The target is a TPR repeat-containing protein from Cyanobacteriota, and the chain used here may be one domain of a longer protein. TPR repeats are pairs of helices that stack side by side, and they often serve as docking surfaces for other proteins.

Target sequence: MDSLFIDSLLEDLKNPEQTVRDQATRKIWHIWFQQKGVHGLSMIERSQKLMDSGEIAEAEALLTELINDQPDFAEAWNRRAFLYYTTGEYSKSLRDCRMVIQINPVHFGALHGLGLCYVAMGEYVEAIRAFHRALEIQPYSQVNQKLILECTFRLN

The site lies mostly on the helices near the C-terminal end of the target, with Gln18 and Arg21 contributing from near the other end of the chain. Its greasy part is formed by Leu135, Ile148, Leu149 and Phe153. Around that lies a more polar rim with Tyr140, Gln142, Gln145, Lys146, Thr152 and Asn156. Arg21, Arg129 and Lys146 bring positive charge.

The binder is a minibinder of 85 residues.

Starting design: MPDRLDLFTLFMKVYKLAKKIMRKTTSDDIKSTVRSIIRELKEKMLDFFDNNDDDDEDEEAIEELERLLKRSYKTLKKLREEVED

The predicted pose of the binder on its target:
């Protein structure tokens, strides 16, 4: 049941109607945020509040403990990847993005983040590959389309 | 009626063909022609993506860009045949 529901939402990401795509995106993120139930969601929300208040070291420690306790919780890795990206720790962010993708191969947020890490590191071929993988899941993503165009021209 | 995704898909098709030609040819004339085509397409694609609202796309601009992409693709296909011969 859940596999068929997720497959239906993933197909809706390719629908020509923007409203259908937006609704599918919201439902997919809701499912991913709730992978570890109410406790997991609470920890993710707490980490976000710490980041928003500038308590970066505490947010990192919280997410690291969550990862140690629940290493298959993709969203915990994804949040720590975002934290590392915003602090300029691109190698750490890239490693965490790879863990998200290993756990959840259709995680278009982590594929986008992986591409951004490669851009920040000057690796434009790898960035294009990551953004293309994201576009296989969300073909209408204008951000990923534009990033590919920009990266493509930087190679020439 | 083509949409933004159709334009992006066609551009990537044109771009991949151009790269293939550039790898195979030693002709300065062919290289210059391919570079000129890609430079024009690059500028028009980025300008289109920077200036358009998802809800109110300019149909005339989309059709003009599609025509340019299709014409560019046909030109590159002819150049590829010359390089392979």
């Amino acid at each position: 049941m859940d596999s068929l529901f997720i497959d239906s939402l993933l197909e809706d990401l390719k629908n020509p109607e923007q409203t259908v795509r937006d609704q599918a995106t919201r439902k997919i993120w809701h499912i991913w945020f709730q992978q570890k139930g109410v406790h997991g969601l609470s920890m993710i929300e707490r980490s976000q509040k710490l980041m928003d208040s500038g308590e970066i070291a505490e947010a990192e420690a919280l997410l690291t403990e969550l990862i140690n306790d629940q290493p298959d919780f993709a969203e915990a890795w994804n949040r720590r990847a975002f934290l590392y990206y915003t602090t300029g720790e691109y190698s750490k962010s890239l490693r965490d993005c790879r863990m998200v993708i290993q756990i959840n191969p259709v995680h278009f947020g982590a594929l986008h983040g992986l591409g951004l890490c490669y851009v920040a590191m000057g690796e434009y071929v790898e960035a294009i590959r990551a953004f293309h993988r994201a576009l296989e899941i969300q073909p209408y993503s204008q951000v990923n389309q534009k990033l590919i165009l920009e990266c493509t021209f930087r190679l020439n | 009626m083509p949409d933004r995704l159709d334009l992006f898909t066609l551009f990537m098709k044109v771009y991949k063909l151009a790269k293939k030609i550039m790898r195979k040819t030693t002709s300065d004339d062919i290289k210059s022609t391919v570079r000129s085509i890609i430079r024009e397409l690059k500028e028009k694609m980025l300008d289109f993506f920077d200036n358009n609202d998802d809800d109110d796309e300019d149909e005339e601009a989309i059709e003009e860009l599609e025509r340019l992409l299709k014409r560019s693709y046909k030109t590159l296909k002819k150049l590829r045949e010359e390089v392979e011969d």

Everything below about structure or binding is a computed inference; none of it was observed in an experiment.

In the starting model, helix 1 of the binder laid Phe8 and Phe11 over the target's greasy patch, with Phe8 reaching Leu135, Gln145, Ile148 and Leu149, and Phe11 reaching Leu149 and Phe153. Helix 2 added Leu46 over the same patch, Phe49 beside it, and a salt bridge from Asp50 to the target's Lys146. Each round below changed one or two binder residues in the working design, meaning the best design up to that point.

## Round 1: R39K and F49L

Both substitutions were in helix 2. Arg39 had no steady contact with the target, while Phe49 packed against the target's Gln145 and Leu149. Together, the two changes were predicted to be strongly advantageous, and the result became the working design. Lys39 still touched nothing steadily. Leu49 now sat against Gln142, Gln145 and Lys146, Asp3 of the binder reached Tyr140, and the backbone of Asn52 hydrogen-bonded to Gln142. Some contacts went the other way: Met12 left Ile148, and Tyr15 and Asp54 each lost a hydrogen bond. A likely reason for the gain is that leucine stays greasy but takes up less room than phenylalanine, though the pair was not separated.

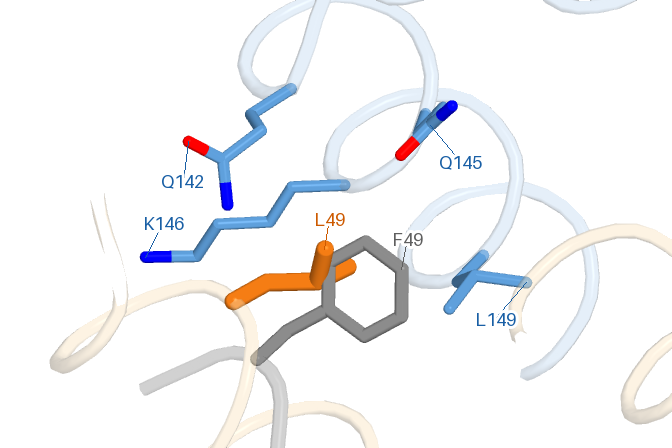
F49L beside the target's Gln142, Gln145, Lys146 and Leu149, with the old side chain in gray, the new one in orange and the target's residues in blue. In every panel, a dashed line is a polar contact in that particular model; the description keeps to bonds found in a majority of the models.

## Round 2: D6S

Asp6, in helix 1 of the binder, made no steady contact with the target. Replacing it with serine was predicted to weaken binding, so the working design stayed as it was. Ser6 also touched nothing. Elsewhere, Lys19 came to rest against the target's Asn156, while Asp3 lost its packing on Tyr140. These small shifts do not really explain the drop. The substitution removed a negative charge, but the model shows no target partner for that charge.

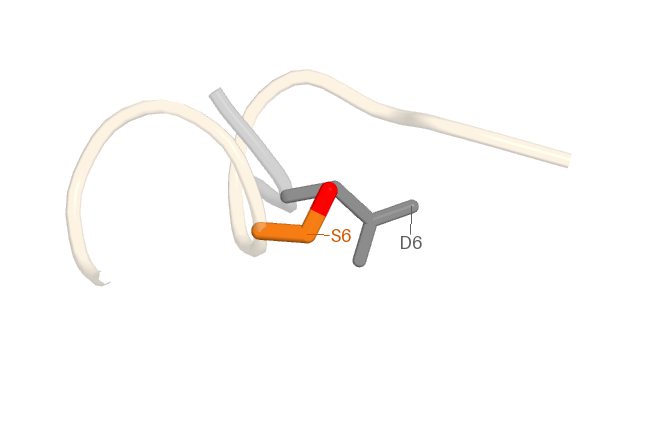
D6S in helix 1 of the binder, with no target residue close enough to be drawn.

## Round 3: F11M and M45A

Phe11 in helix 1 packed on the target's Leu149 and Phe153, and Met45 in helix 2 packed on Leu149. With both replaced, computed binding went down, and the working design was kept. Met11 and Ala45 each only grazed Leu149, although the neighboring Met12 picked up some contact with it. Alanine is much smaller than methionine, and methionine lacks the aromatic ring of phenylalanine, so the greasy patch was probably covered less well. The round does not show which substitution cost more.

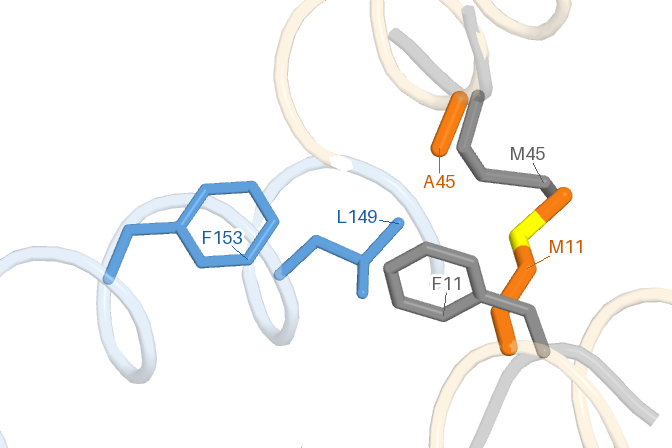
F11M and M45A near the target's Leu149 and Phe153.

## Round 4: F11M and D53V

Here methionine again replaced Phe11, which packed on Leu149 and Phe153, this time alongside a change in the loop after helix 2, where Asp53 just brushed the target's Gln142. The combination was predicted to be damaging and was not carried forward. The binder shifted on the target. Met11 kept Phe153 but lost Leu149, and Val53 had no steady contact. Leu5 gained His132, Leu135 and Glu136, while Asp3 let go of Tyr140 and Arg4 no longer packed on Gln142. Loss of the aromatic ring at position 11 may have contributed, but the shift and the second substitution prevent a firm assignment.

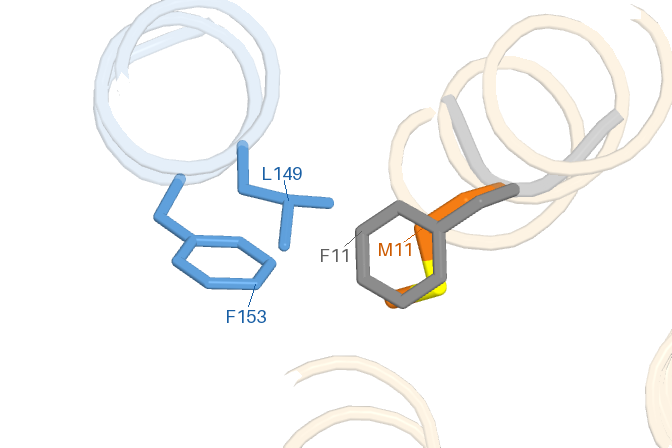
F11M near the target's Leu149 and Phe153, with the old binder laid onto the new pose.

## Round 5: R4Y and K19M

Arg4, in the loop before helix 1, packed on the target's Gln142 and hydrogen-bonded to it. Lys19, farther along helix 1, hydrogen-bonded to Asn156. Changing both was predicted to weaken binding greatly, and the working design remained in place. The model could not place this variant reliably, so any new contacts are unknown. Both substitutions removed a positive charge, and a methionine side chain cannot replace lysine's hydrogen bond, which may be part of the loss.

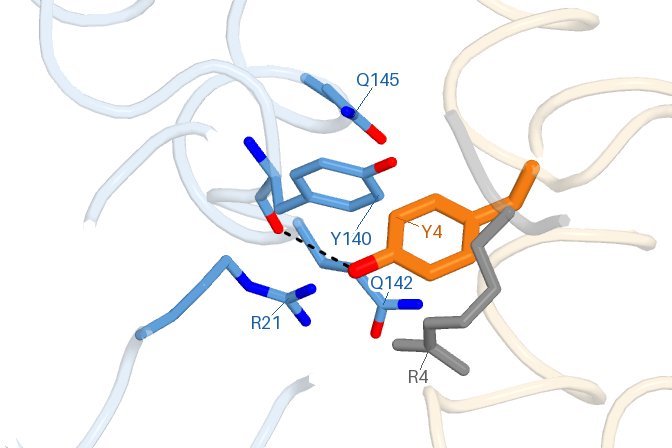
R4Y near the target's Arg21, Tyr140, Gln142 and Gln145.

## Round 6: D54E

Asp54 sat in the loop after helix 2 and formed a salt bridge with the target's Arg21. Its replacement, glutamate, carries the same charge on a longer side chain. The substitution was predicted to be tolerated, with binding about level, and the working design did not change. Glu54 kept the salt bridge, packed on Gln18 and gained a hydrogen bond from its backbone to Gln142. Lys19 also reached Asn156, but Leu49 gave up its packing on Gln145. Keeping the negative charge opposite Arg21 probably accounts for the small effect.

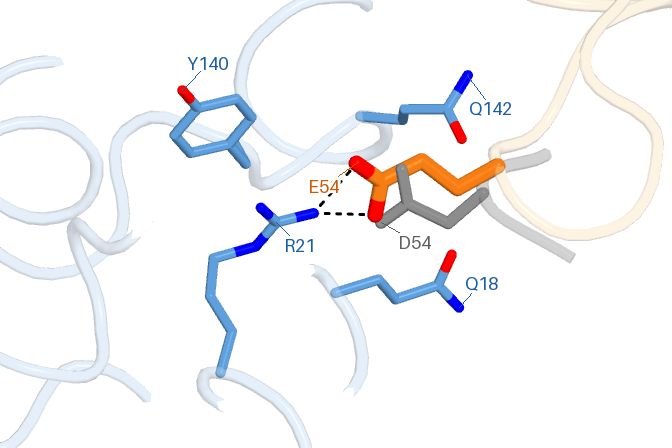
D54E near the target's Gln18, Arg21, Tyr140 and Gln142.

## Round 7: R4A

This round changed Arg4 alone, the loop residue that packed on and hydrogen-bonded to the target's Gln142. Binding was predicted to fall sharply, so the working design was retained. Ala4 scarcely met Gln142. Asp3 lost both its hydrogen bond to Tyr140 and its packing there, and Phe11 came away from Phe153. New contacts from Met12 to Ile148 and from Lys42 to Thr152 did not make up for this. Alanine is short and uncharged, and its side chain cannot hydrogen-bond, which fits the loss of the contact with Gln142.

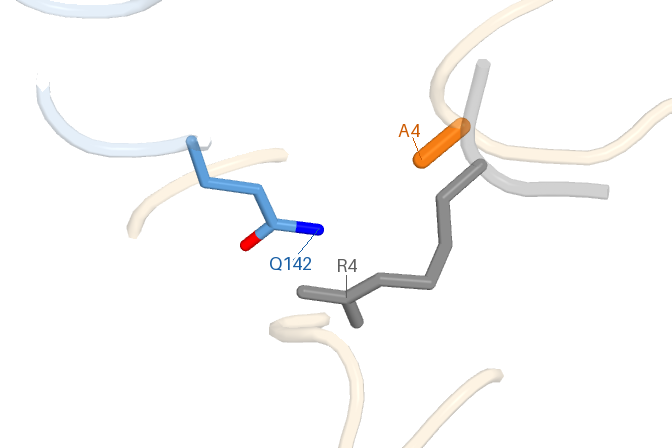
R4A near the target's Gln142.

## Round 8: F8K and L46E

Phe8 in helix 1 packed on the target's Leu135, Gln145 and Leu149. Leu46 in helix 2 lay against Leu149 and Phe153. Both greasy side chains gave way to charged ones, and the pair was predicted to be severely damaging. The working design was unchanged. No reliable placement came out of the model, so the fate of the individual contacts cannot be read. A plausible reason is that charged groups are poorly suited to a greasy patch, though the share due to each substitution is unknown.

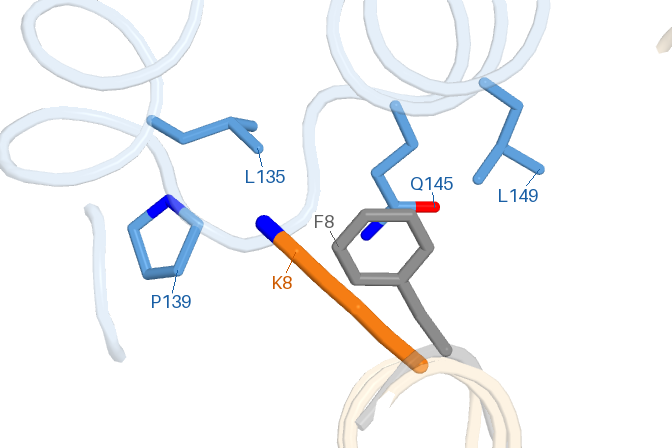
F8K near the target's Leu135, Pro139, Gln145 and Leu149, with the variant laid onto the earlier design's pose.

## Round 9: F8L and F11Y

The two phenylalanines of helix 1 were altered together. Phe8 touched Leu135, Gln145 and Leu149, and Phe11 touched Leu149 and Phe153. Computed binding went down by a large margin, and the working design stood. Leu8 still packed on Gln145 and Leu149 and added Ile148, but lost Leu135. Tyr11 moved from Phe153 to Thr152, where it also made a hydrogen bond. Asp3 lost Tyr140, and Tyr15 lost Phe153. Leucine has no aromatic ring and tyrosine brings a polar group, so both may suit the patch less well, but the contacts alone do not account for so large a drop.

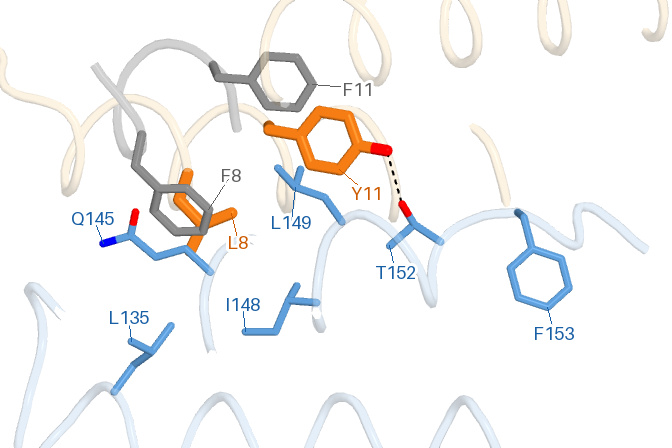
F8L and F11Y near the target's Leu135, Gln145, Ile148, Leu149, Thr152 and Phe153.

## Round 10: D3Y and L49F

Asp3 in the first loop packed on the target's Tyr140 and hydrogen-bonded to it. Leu49 in helix 2 sat among Gln142, Gln145 and Lys146, and this round put phenylalanine back there. The double substitution was predicted to weaken binding greatly, leaving the working design as before. The variant had no trustworthy pose from which to read contacts. Phenylalanine is bulkier than leucine, which may again have been a poor fit at position 49, but the change at Asp3 could be just as responsible.

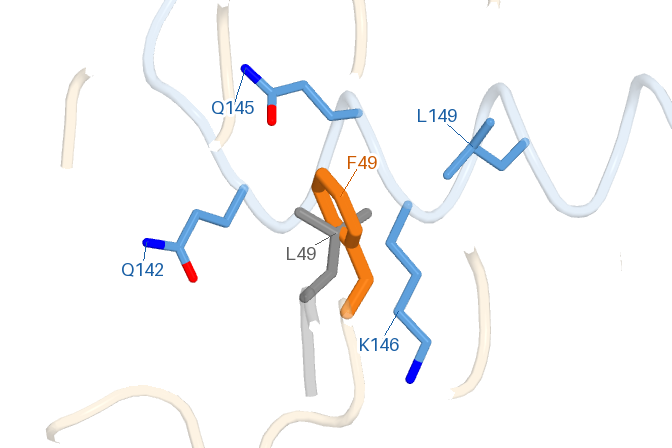
L49F near the target's Gln142, Gln145, Lys146 and Leu149.

## Round 11: L49T and D53V

Leu49, packed on Gln142, Gln145 and Lys146, became threonine. In the nearby loop, Asp53, which only skimmed Gln142, became valine. The outcome was computed to be strongly damaging, and the working design was kept. Once more the model gave no dependable placement. Threonine is smaller and more polar than leucine, so it probably offers less greasy surface at this spot. The round does not isolate that effect from the change at Asp53.

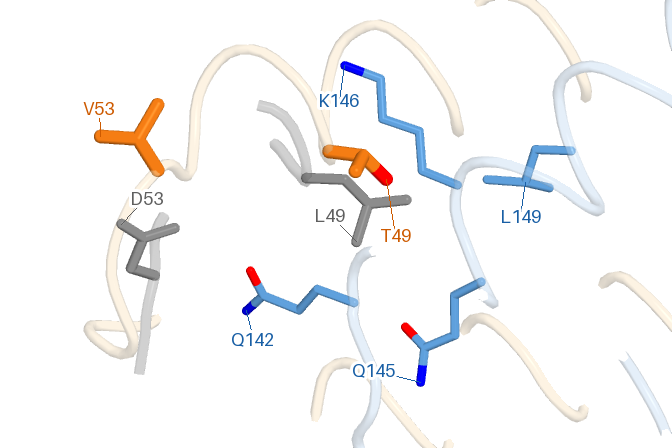
L49T and D53V near the target's Gln142, Gln145, Lys146 and Leu149.

## Round 12: K19Q and D55Q

Lys19 in helix 1 hydrogen-bonded to the target's Asn156, and Asp55 in the loop after helix 2 came only lightly against Gln18. Glutamine at both positions was predicted to be very damaging, and the working design did not change. Gln19 had no steady contact, while Gln55 packed on Gln18. Arg4 gained a hydrogen bond to Gln145 and Met12 reached Ile148, but Asp3 lost its packing on Tyr140 and Leu46 lost Phe153. Glutamine is shorter than lysine, which may explain the missing contact with Asn156. The full size of the drop remains unexplained.

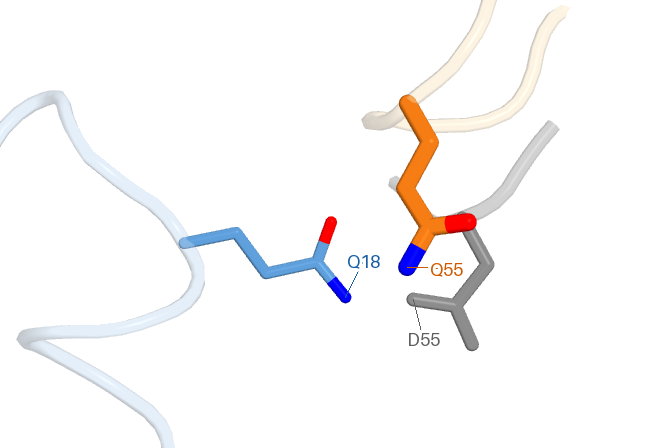
D55Q near the target's Gln18.

## Round 13: F11Q and L46N

Phe11 and Leu46, on different helices of the binder, both packed on the target's Leu149 and Phe153. Each was exchanged for a polar amide side chain. Predicted binding dropped heavily, and the working design stayed. The model did not settle on a convincing pose, so new contacts cannot be described. Polar side chains are generally a poor match for a greasy surface, which may explain the loss, although the two positions were not tested apart.

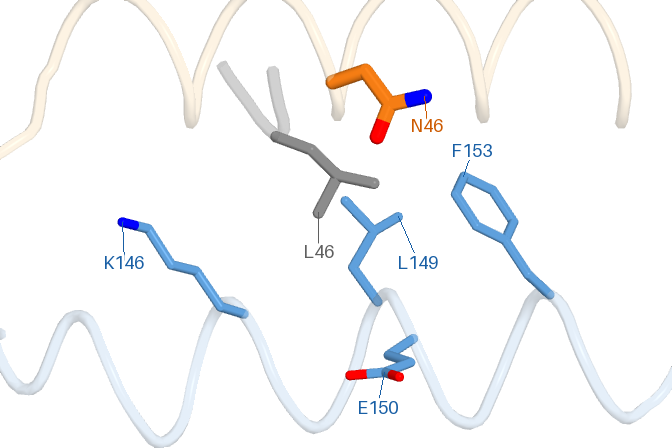
L46N near the target's Lys146, Leu149, Glu150 and Phe153.

## Round 14: K42V

Lys42 in helix 2 packed on the target's Phe153. Its change to valine, made alone, was predicted to strengthen binding greatly, and this variant became the working design. Val42 packed on Leu149 and Thr152 as well as Phe153. The binder also shifted, bringing Arg35 and Ile38 onto Asn156, with a hydrogen bond there from the backbone of Arg35. In exchange, Asp3 lost its contacts with Tyr140, and Phe11 lost Phe153. An uncharged, greasy side chain probably suits this patch better than a charged lysine.

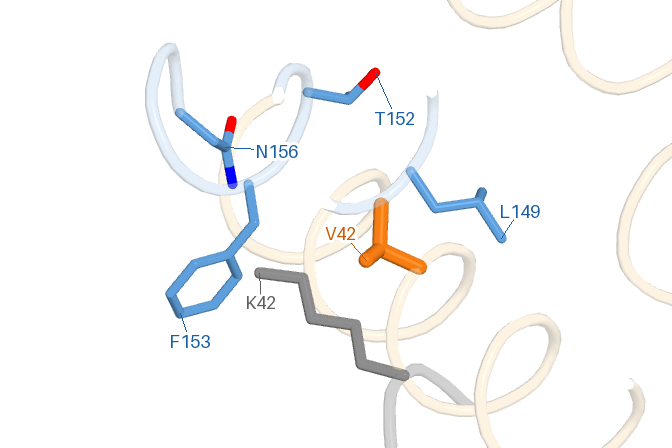
K42V near the target's Leu149, Thr152, Phe153 and Asn156.

## Round 15: D55K

Asp55, in the loop after helix 2, had only a glancing contact with the target's Gln18. Reversing its charge with lysine was predicted to be tolerated, with little change either way, and the working design was left alone. Lys55 made no steady contact, and Asp54 beside it lost its packing on Gln18. Asp55 had little contact to lose, which probably explains the flat result.

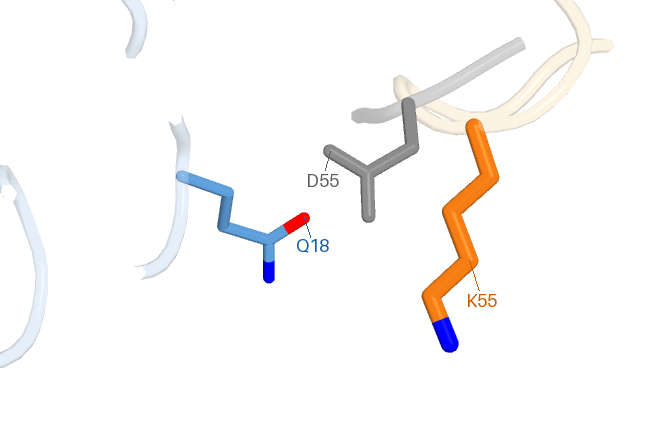
D55K near the target's Gln18.

## Round 16: F8Q and R35W

Phe8 packed on Leu135, Gln145, Ile148 and Leu149. Arg35, in helix 2, packed on Asn156 and hydrogen-bonded to it through both its backbone and its side chain. Replacing both was predicted to be highly damaging, and the working design held. The computed pose was too uncertain to show what the new residues did. Glutamine is polar where phenylalanine was greasy, and tryptophan lacks arginine's charge. Either change could have contributed.

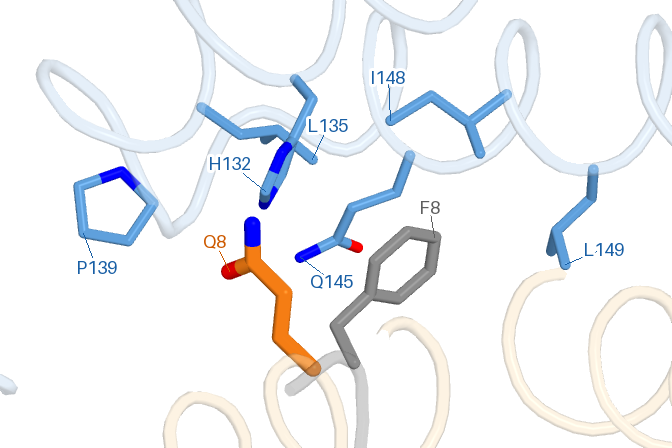
F8Q near the target's His132, Leu135, Pro139, Gln145, Ile148 and Leu149, with the variant laid onto the earlier design's pose.

## Round 17: D3L and E57V

Neither Asp3, in the first loop, nor Glu57, in the loop after helix 2, had a steady contact with the target in the working design. Substituting both was predicted to be advantageous by a plain margin, and the new variant became the working design. The backbone of Leu3 hydrogen-bonded to Gln145, and that of Met1 to Gln142, while Pro2 packed on Tyr140 and Gln142. Val57 still touched nothing. Leu5 lost Tyr140, Asn52 lost its backbone hydrogen bond to Gln142, and Asp54 lost Gln18. The first loop's new contacts may have helped, but they do not show what either new side chain contributed.

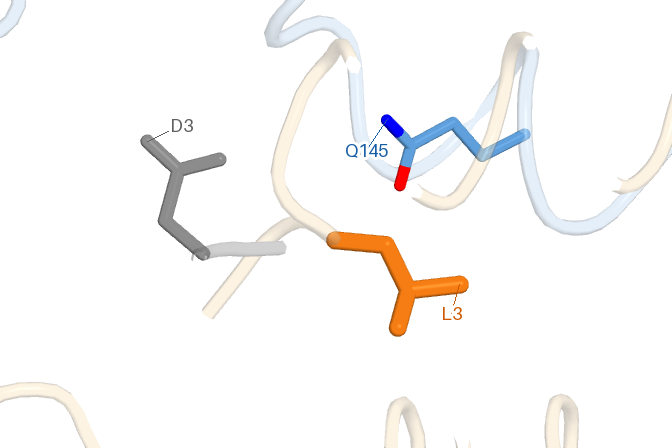
D3L near the target's Gln145, with the old binder laid onto the new pose.

## The final design

The variant from round 17 was the best overall, with predicted binding far stronger than that of the starting design. It carries D3L, R39K, K42V, F49L and E57V.

Final design: MPLRLDLFTLFMKVYKLAKKIMRKTTSDDIKSTVRSIIKELVEKMLDFLDNNDDDDVDEEAIEELERLLKRSYKTLKKLREEVED

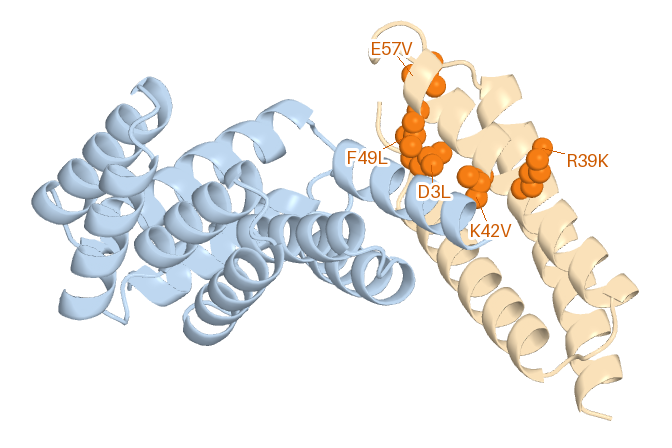
The whole final complex, with the target in pale blue, the binder in pale orange and the side chains that differ from the start as orange spheres.

## What this target wants from a binder

The predictions favor a greasy core built from both binder helices over the target's Leu135, Ile148, Leu149 and Phe153. Phenylalanine is the best supported choice at positions 8 and 11, and leucine at 46. Every replacement there was predicted to hurt, whether polar, charged or, at 8 and 11, simply another greasy or aromatic residue. All of those changes came in pairs, so the cost at each position is uncertain.

Position 42 gives the clearest lesson, because K42V was made alone: a greasy, uncharged side chain is favored near Leu149, Thr152 and Phe153. At position 49, leucine looks better than bulkier phenylalanine or more polar threonine, again with other changes present.

The edges call for more care. Arg4 mattered when changed alone, but that was before the binder shifted in round 14, and it has no listed contact in the final model. Lys19 is also best left in place, though it was only changed alongside other residues, and Asp6 is worth keeping even though the contacts do not say why. A negative charge at position 54 can face Arg21, and aspartate or glutamate served about equally well. Position 55 accepted a reversal of charge. At position 3, leucine came with a gain and tyrosine with a loss, each in a pair, so that preference is tentative.

Above all, the predictions advise against placing polar or charged side chains over the greasy patch, and against trimming the large side chains that cover it.